# Nanobody design against a Xanthomonadales PadR family transcriptional regulator

Target sequence: MMSHEDNSLGAARRSQLLKGLAELAVLSAMRDGPQYGLSIVDRLKQEAGLDVAEGSIYPLLHRLEKAGSVRAEWLLVDGERPRKYYELTDSGRSDLAAVTNEWSRISRSLTEFLQRRVRHDAK

Starting nanobody, numbered sequentially rather than by an antibody scheme: QVQLVESGGGLVQAGGSLRLSCAASGFTVSSNIMYWYRQAPGKEREWVAAIGRDGDFKEYADSVKGRFTISRDNAKNTVYLQMNSLKPEDTAVYYCYVFVRGLYWGQGTQVTVSA

Backbone model:
């Protein structure tokens, strides 16, 4: 069993940080074309080093579909079992742009705060 | 039946321009998001641009932003890629792509940019 001080604490902290970013990550994975659920998971791990849990991705995709941010179709691709493919709608691409901009502002502001040199004359 | 046919590729010197066309049949380009991809020899196919159903939404890969413009002509059911300020690194086969009751690629058109 892994030590909860060394490995499980680090994994839990990473998971908490990623909770707020799952939508951005999933939308980003579809930026360049349609994807199915497991291909999104694999892509985020391989290209971004992000472990978005399989059990988290399908509820998120369902919510995004209901909101009109993605559309989906079942496809039978040659030699494979049917898969549900998702594509960003025009609205979903606007959502991706907006969330990306918000992330950029937050990450810049937080990084400056963590360096503690930004506001030494703030009084 | 869905078909995509690219044309307009060719040999051009660095700094030059080309306009690619993607003639679509079996579906309406204005009702779908249309994509351009490219594949250089020995490399993976990479996304270049997308145009949305509204026509106002256009998105580009960072490597081509400011130099390439995607557009469409709904009357001709055709998507275009205007490529300006071409670089040797833009040398590739260019493909259009659509998700419409299936995943469809065109045959591709070769673009070669000489130094």
């Amino acid at each position: 069993m892994m030590s909860h001080e060394d490995n499980s604490l680090g994994a839990a902290r990473r998971s908490q940080l990623l909770k707020g970013l799952a939508e951005l990550a999933v939308l980003s994975a579809m930026r360049d074309g349609p994807q199915y659920g497991l291909s999104i998971v694999d892509r985020l791990k391989q290209e971004a080093g992000l472990d978005v849990a399989e059990g988290s991705i399908y509820p998120l995709l369902h919510r995004l579909e209901k909101a009109g941010s993605v559309r989906a179709e079942w496809l039978l691709v040659d030699g494979e079992r049917p898969r549900k493919y998702y594509e960003l709608t025009d609205s979903g691409r606007s959502d991706l742009a907006a969330v990306t901009n918000e992330w950029s502002r937050i990450s810049r502001s937080l990084t400056e705060f963590l360096q503690r040199r930004v506001r030494h004359d703030a009084k | 039946q869905v078909q995509l046919v690219e044309s307009g590729g060719g040999l051009v010197q660095a700094g030059g321009s080309l306009r690619l066309s993607c003639a679509a049949s079996g579906f309406t380009v204005s009702s779908n998001i249309m994509y351009w991809y490219r594949q250089a020899p020995g490399k993976e196919r990479e996304w270049v641009a997308a145009i949305g159903r509204d026509g106002d939404f256009k998105e580009y890969a960072d490597s081509v932003k400011g130099r390439f413009t995607i557009s469409r002509d709904n009357a001709k059911n055709t998507v275009y890629l205007q490529m300006n300020s071409l670089k040797p690194e833009d040398t590739a086969v260019y493909y259009c792509y659509v998700f419409v009751r299936g995943l469809y690629w065109g045959q591709g058109t070769q673009v070669t940019v000489s130094a």

All structures and effects on binding here are computed predictions, not measurements.

## The binding loops and the target's strands and helix

Trial 1 makes the swaps A50M, D54W and F99L in the starting binder. According to the prediction, they make it far worse at holding the target. Originally, binder F99 in CDR3 packs against target P34, R71, E73, L75, Y85 and E87, while in CDR2 the D54 backbone hydrogen-bonds to target D90 and A50 grazes target R93. The variant has no reliable pose. Lost ring surface or added CDR2 bulk could be responsible.

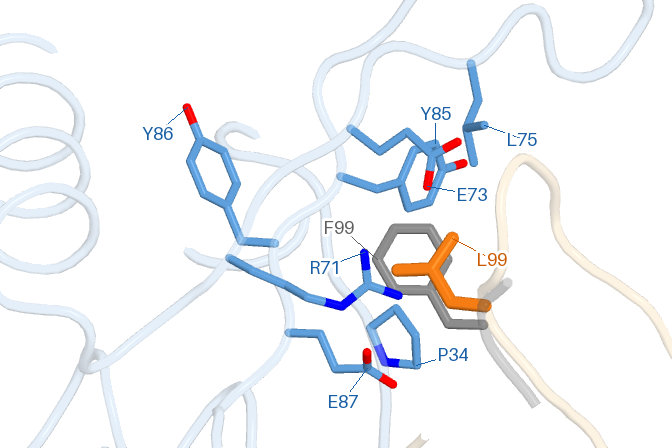
F99L near target P34, L75 and Y85, with the old side chain gray, the new one orange and target residues blue. Dashes in these pictures mark polar contacts in a single prediction; the text counts only contacts that most of the models share.

Trial 2 applies I33V in CDR1, and binding is predicted to go up. Isoleucine packs on target E87 and T89, whereas valine keeps only E87, and binder F57 gains contact with target S94. The shorter side chain may let CDR2 settle against the helix. This becomes the working design.

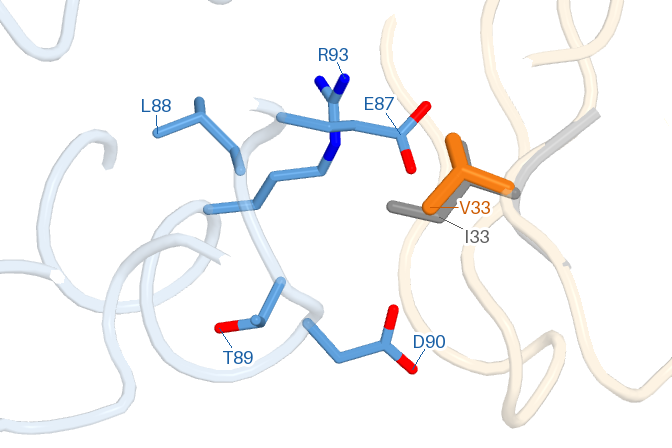
I33V near target E87 and T89.

Trial 3 tries F57V in CDR2. Predicted binding after this swap: sharply reduced, tentatively. The phenylalanine lies against target R93 and S94, and with valine the binder cannot be placed with confidence. In this version of the loop, the smaller side chain may cover too little of the helix.

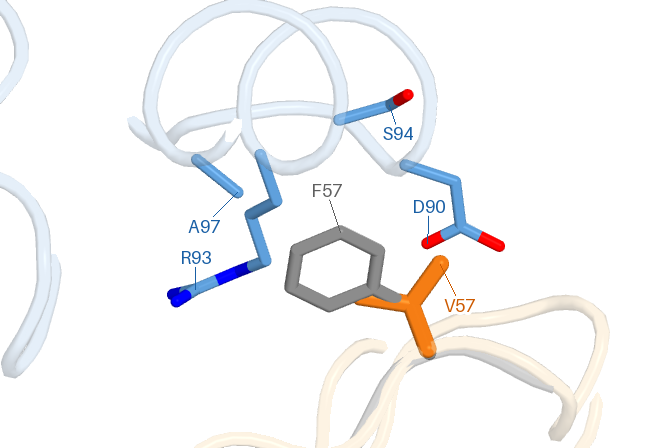
F57V laid onto the earlier pose, near target R93 and S94.

Trial 4 makes L103N in CDR3, which the prediction rates as far worse at holding the target. Leucine sits on a largely nonpolar patch formed by target P34, L75 and Y85. Asparagine leaves no dependable pose, probably because its polar amide would give up water there for little return.

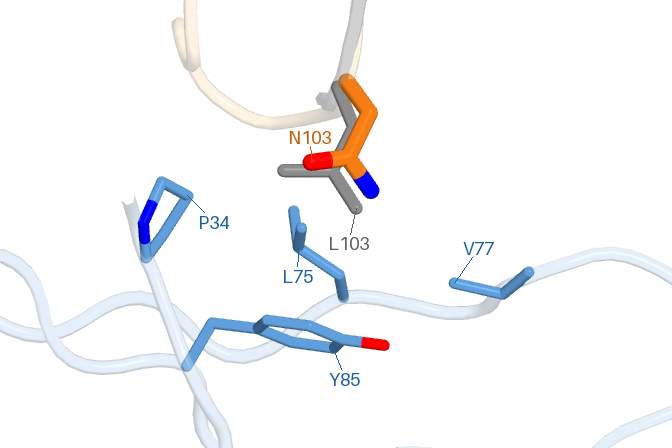
L103N laid onto the earlier pose, near target P34, L75 and Y85.

Trial 5 applies A50Y, R53F and D54Y, and binding is expected to drop steeply. Binder R53 and D54 both hydrogen-bond to target D90 through their backbones, and A50 lies just within reach of target R93. No convincing complex forms. The added rings may crowd or reshape CDR2, though their effects cannot be separated.

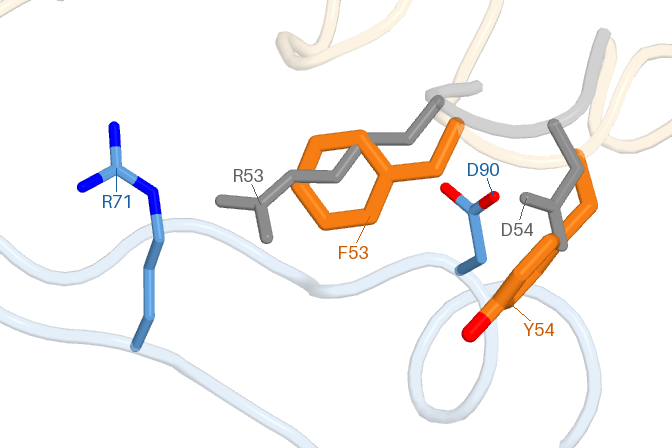
R53F and D54Y laid onto the earlier pose, near target R71 and D90.

## CDR3 and the strand face

Trial 6 tries R101P. Computed binding after the swap: much reduced, tentatively. The backbone of binder R101 hydrogen-bonds to target E73, while proline merely brushes target L75. Proline has no amide hydrogen and restricts backbone angles, so the cost may come from reshaping CDR3 as much as from losing that bond.

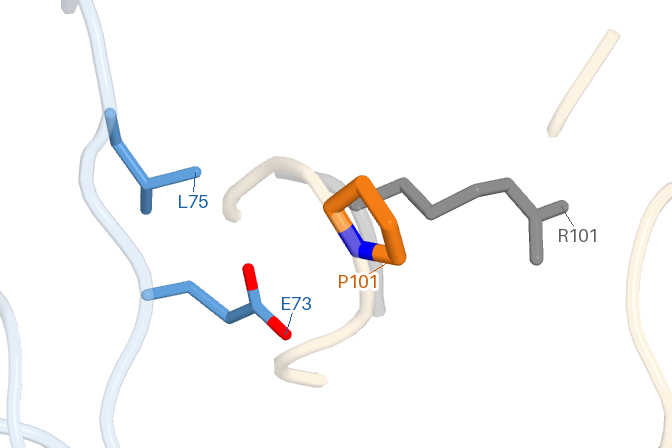
R101P near target E73 and L75.

Trial 7 combines Y97K, F99Y and G102R. According to the prediction, the binder becomes far worse at holding the target. Beforehand, binder Y97 and F99 both pack on target P34, and G102 only skims target E73 and L75. Afterwards the pose is uncertain. New charges and a hydroxyl may suit this ring-based packing poorly, as may a large residue replacing flexible glycine.

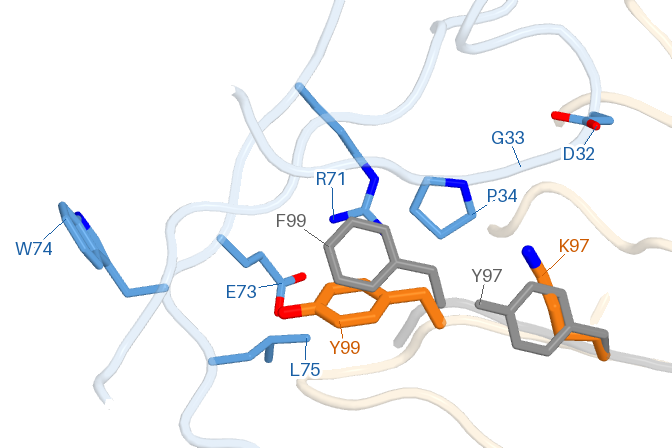
F99Y and Y97K laid onto the earlier pose, near target P34, R71 and L75.

## CDR2 and the neighbouring loops

Trial 8 applies D54S, G55P and K58T, and binding is predicted to rise. Binder D54 holds a negative charge close to target D90. Serine removes that pairing while keeping the backbone hydrogen bond. Binder positions 55 and 58 have no steady target contact before or after, and F57 loses target S94. Less repulsion and a loop stiffened by proline are both plausible, but neither is isolated. All three swaps join the working design.

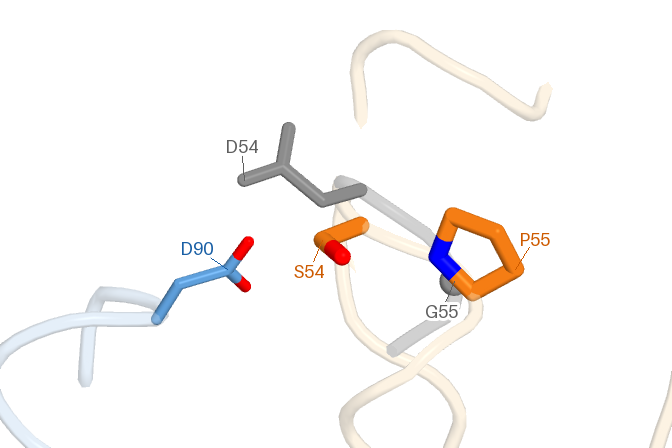
D54S and G55P near target D90.

Trial 9 makes Y35E, F99W and G102E. Modelled binding after these swaps: greatly reduced, tentatively. Binder Y35 in CDR1 lies across target D32, G33 and P34 and both packs on and hydrogen-bonds to target E87. The variant finds no trustworthy pose. The glutamates could be repelled by target D32, E73 and E87, and tryptophan may not fit where F99 does.

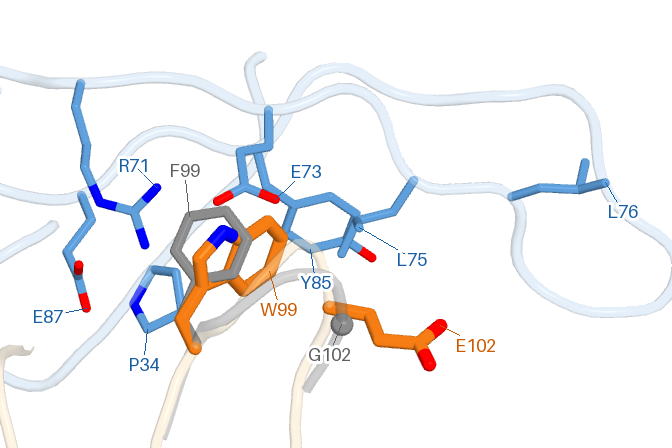
F99W and G102E laid onto the earlier pose, near target E73, L75 and E87.

Trial 10 brings together V29F, F57V and V100A, which are predicted to make the binder better at holding the target. Binder F57 packs on target R93 alone, whereas valine reaches D90 as well. Binder position 29 stays clear of the target, and position 100 gives up faint contact with target R71 and E73. Binder R101 trades its hydrogen bond to target E73 for packing.

The contrast with trial 3 suggests that F57V depends on context, either the remodelled CDR2 or the accompanying swaps. No single swap can take the credit, and all three enter the working design.

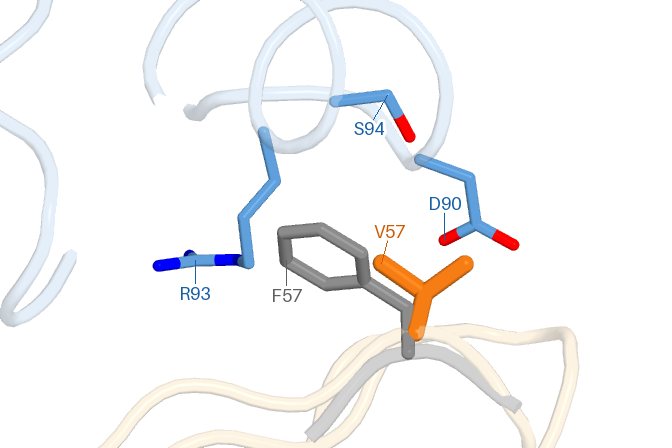
F57V near target D90, R93 and S94.

Trial 11 applies R53Y, V57R and R101I, and binding is expected to fall heavily. This alters the binder residues touching target D90, R93 and E73, and no credible pose results. Arginine at 57 might repel target R93, while the other swaps remove positive charge near target acids.

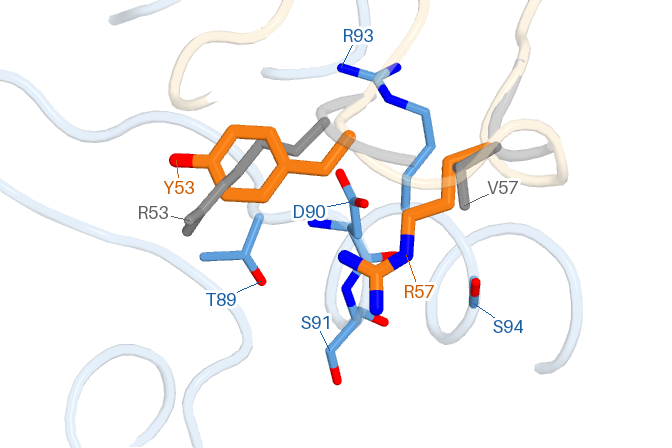
R53Y and V57R laid onto the earlier pose, near target D90 and R93.

## The patch around target P34 and the adjoining helix

Trial 12 tries F99I alone. Predicted binding after the swap: sharply reduced, tentatively. Binder F99 spans target P34 and the strand face from R71 to E87, with a backbone hydrogen bond to R71. With isoleucine the placement is unreliable. Hydrophobicity alone seems insufficient, and the size and flat shape of the phenyl ring probably matter.

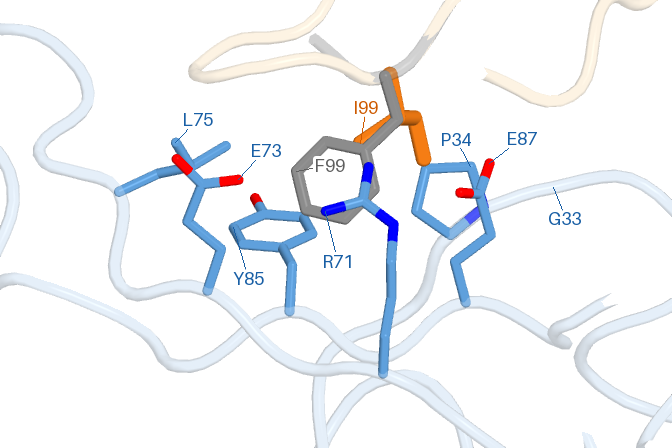
F99I laid onto the earlier pose, near target P34, R71, L75 and Y85.

Trial 13 combines S54M, Y97H and F99K. The prediction has the binder holding the target far less well. The swaps change both rings that rest on target P34 and enlarge the residue bonded to target D90, leaving no well-defined pose. Lysine is an unlikely substitute for a phenyl ring, but the other changes may contribute.

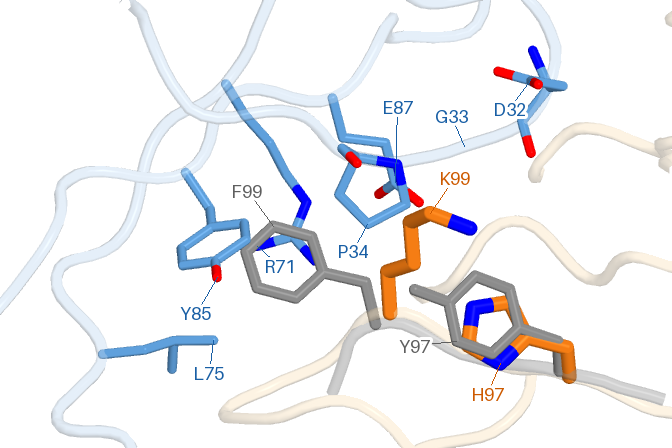
F99K and Y97H laid onto the earlier pose, near target P34, R71 and Y85.

Trial 14 applies S54E, V57N and L103I, and binding is computed to go far down. The pose shifts, all three positions lose steady target contact, and binder F99 comes off target E73 and L75. Glutamate may revive the repulsion with target D90, while asparagine and isoleucine may pack less well than the residues they replace.

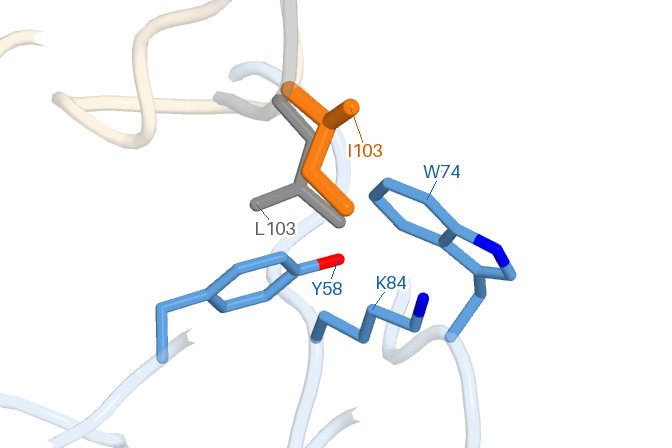
L103I, with the old binder laid onto the new pose, near target Y58, W74 and K84.

Trial 15 makes N32W, V33Y and S54H. Expected binding after these swaps: much reduced, tentatively. Binder W32 packs on target R71, which asparagine hardly reaches. Binder Y33 extends beyond target E87 to T89, D90 and R93, hydrogen-bonding to T89 and D90. However, binder H54 loses the backbone bond to target D90, and L103 leaves target P34. The new bulk may be displacing more valuable contacts.

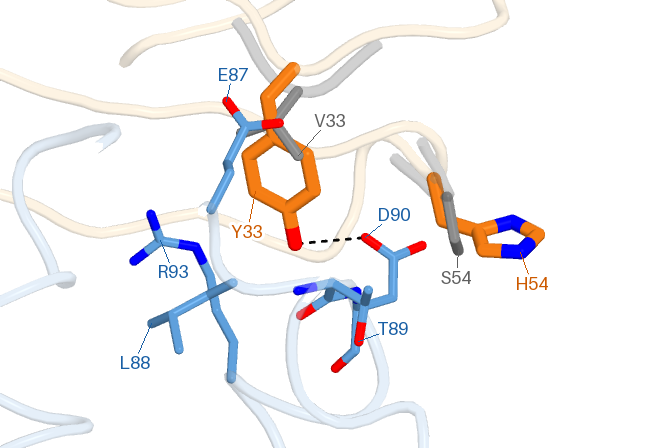
V33Y and S54H near target E87, T89, D90 and R93.

Trial 16 tries Y97A, which is predicted to make the binder far worse at holding the target. The tyrosine packs only on target P34, yet alanine leaves no dependable pose. Aromatic rings pack well against proline, and this one may also brace CDR3.

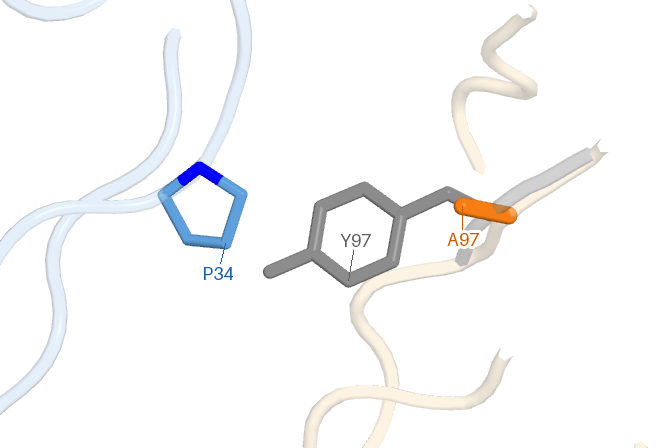
Y97A laid onto the earlier pose, near target P34.

## CDR2 beside the target's helices

Trial 17 applies A50S, and binding is predicted to stay about flat. Both side chains just graze target R31 and R93. Binder Y35 picks up a hydrogen bond to target R93 without evident benefit. The position appears to tolerate either small residue, and the working design keeps alanine.

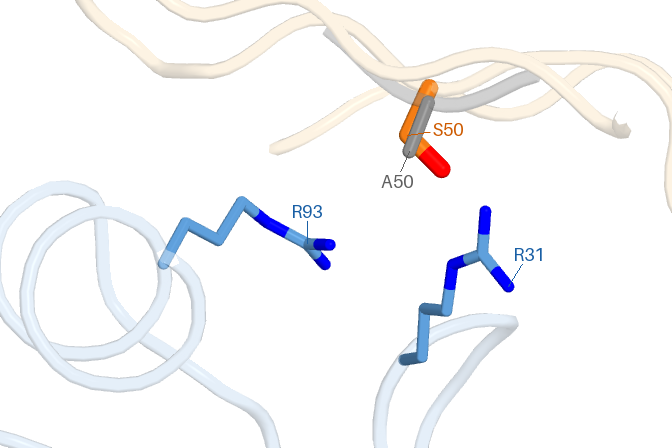
A50S near target R31 and R93.

Trial 18 makes G52E, S54G and T58S. Computed binding after these swaps: greatly reduced, tentatively. Binder G52 sits at the edge of target D90, S54 bonds to it, and T58 has no steady target contact. The variant cannot be placed reliably. Glutamate could add crowding and repulsion at D90, and glycine could loosen the loop.

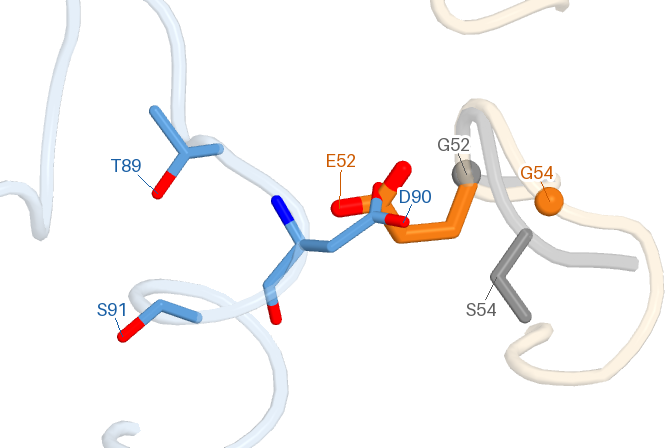
G52E and S54G laid onto the earlier pose, near target T89, D90 and S91.

## What this target wants from a binder

The best design is the one from trial 10, carrying V29F, I33V, D54S, G55P, F57V, K58T and V100A. It has a confidently modelled interface and is predicted to bind far better than the start.

Final sequence: QVQLVESGGGLVQAGGSLRLSCAASGFTFSSNVMYWYRQAPGKEREWVAAIGRSPDVTEYADSVKGRFTISRDNAKNTVYLQMNSLKPEDTAVYYCYVFARGLYWGQGTQVTVSA

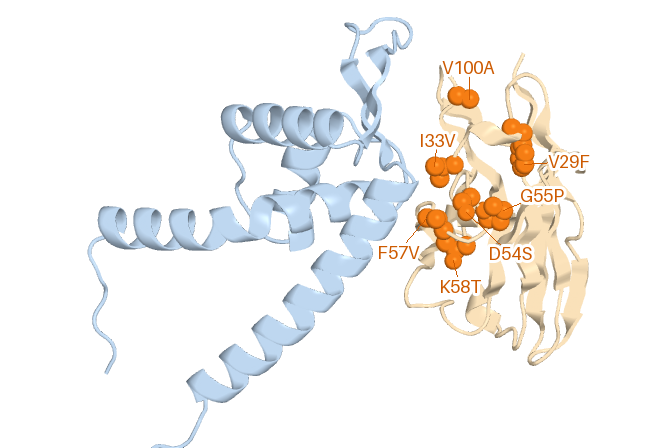
The final complex, with the target pale blue, the binder pale orange and side chains that differ from the start as orange spheres.

On the patch around target P34, L75 and Y85, the predictions favor tyrosine at binder 97, phenylalanine at 99 and leucine at 103. A single swap at each carries a large predicted cost.

Near target E87, D90 and R93, they favor compact residues: valine at binder 33, alanine or serine at 50, and serine at 54, with the backbones of 53 and 54 bonded to D90. Valine at 57 is favored only alongside the other retained swaps.

The modelled interface also uses binder Y35 on target P34 and E87, Y37 and W47 at target D32, the Y60 backbone at target R31, and E59 in salt bridges with target R31 and R93. None is varied alone, and the like-charge pairing of binder K65 with target R31 remains untested.

The predictions argue against proline at binder 101 and, less firmly because those swaps come in groups, against bulky or acidic residues facing target D90 and new charges in the CDR3 packing. Added contacts are no guarantee of better predicted binding when established ones are lost.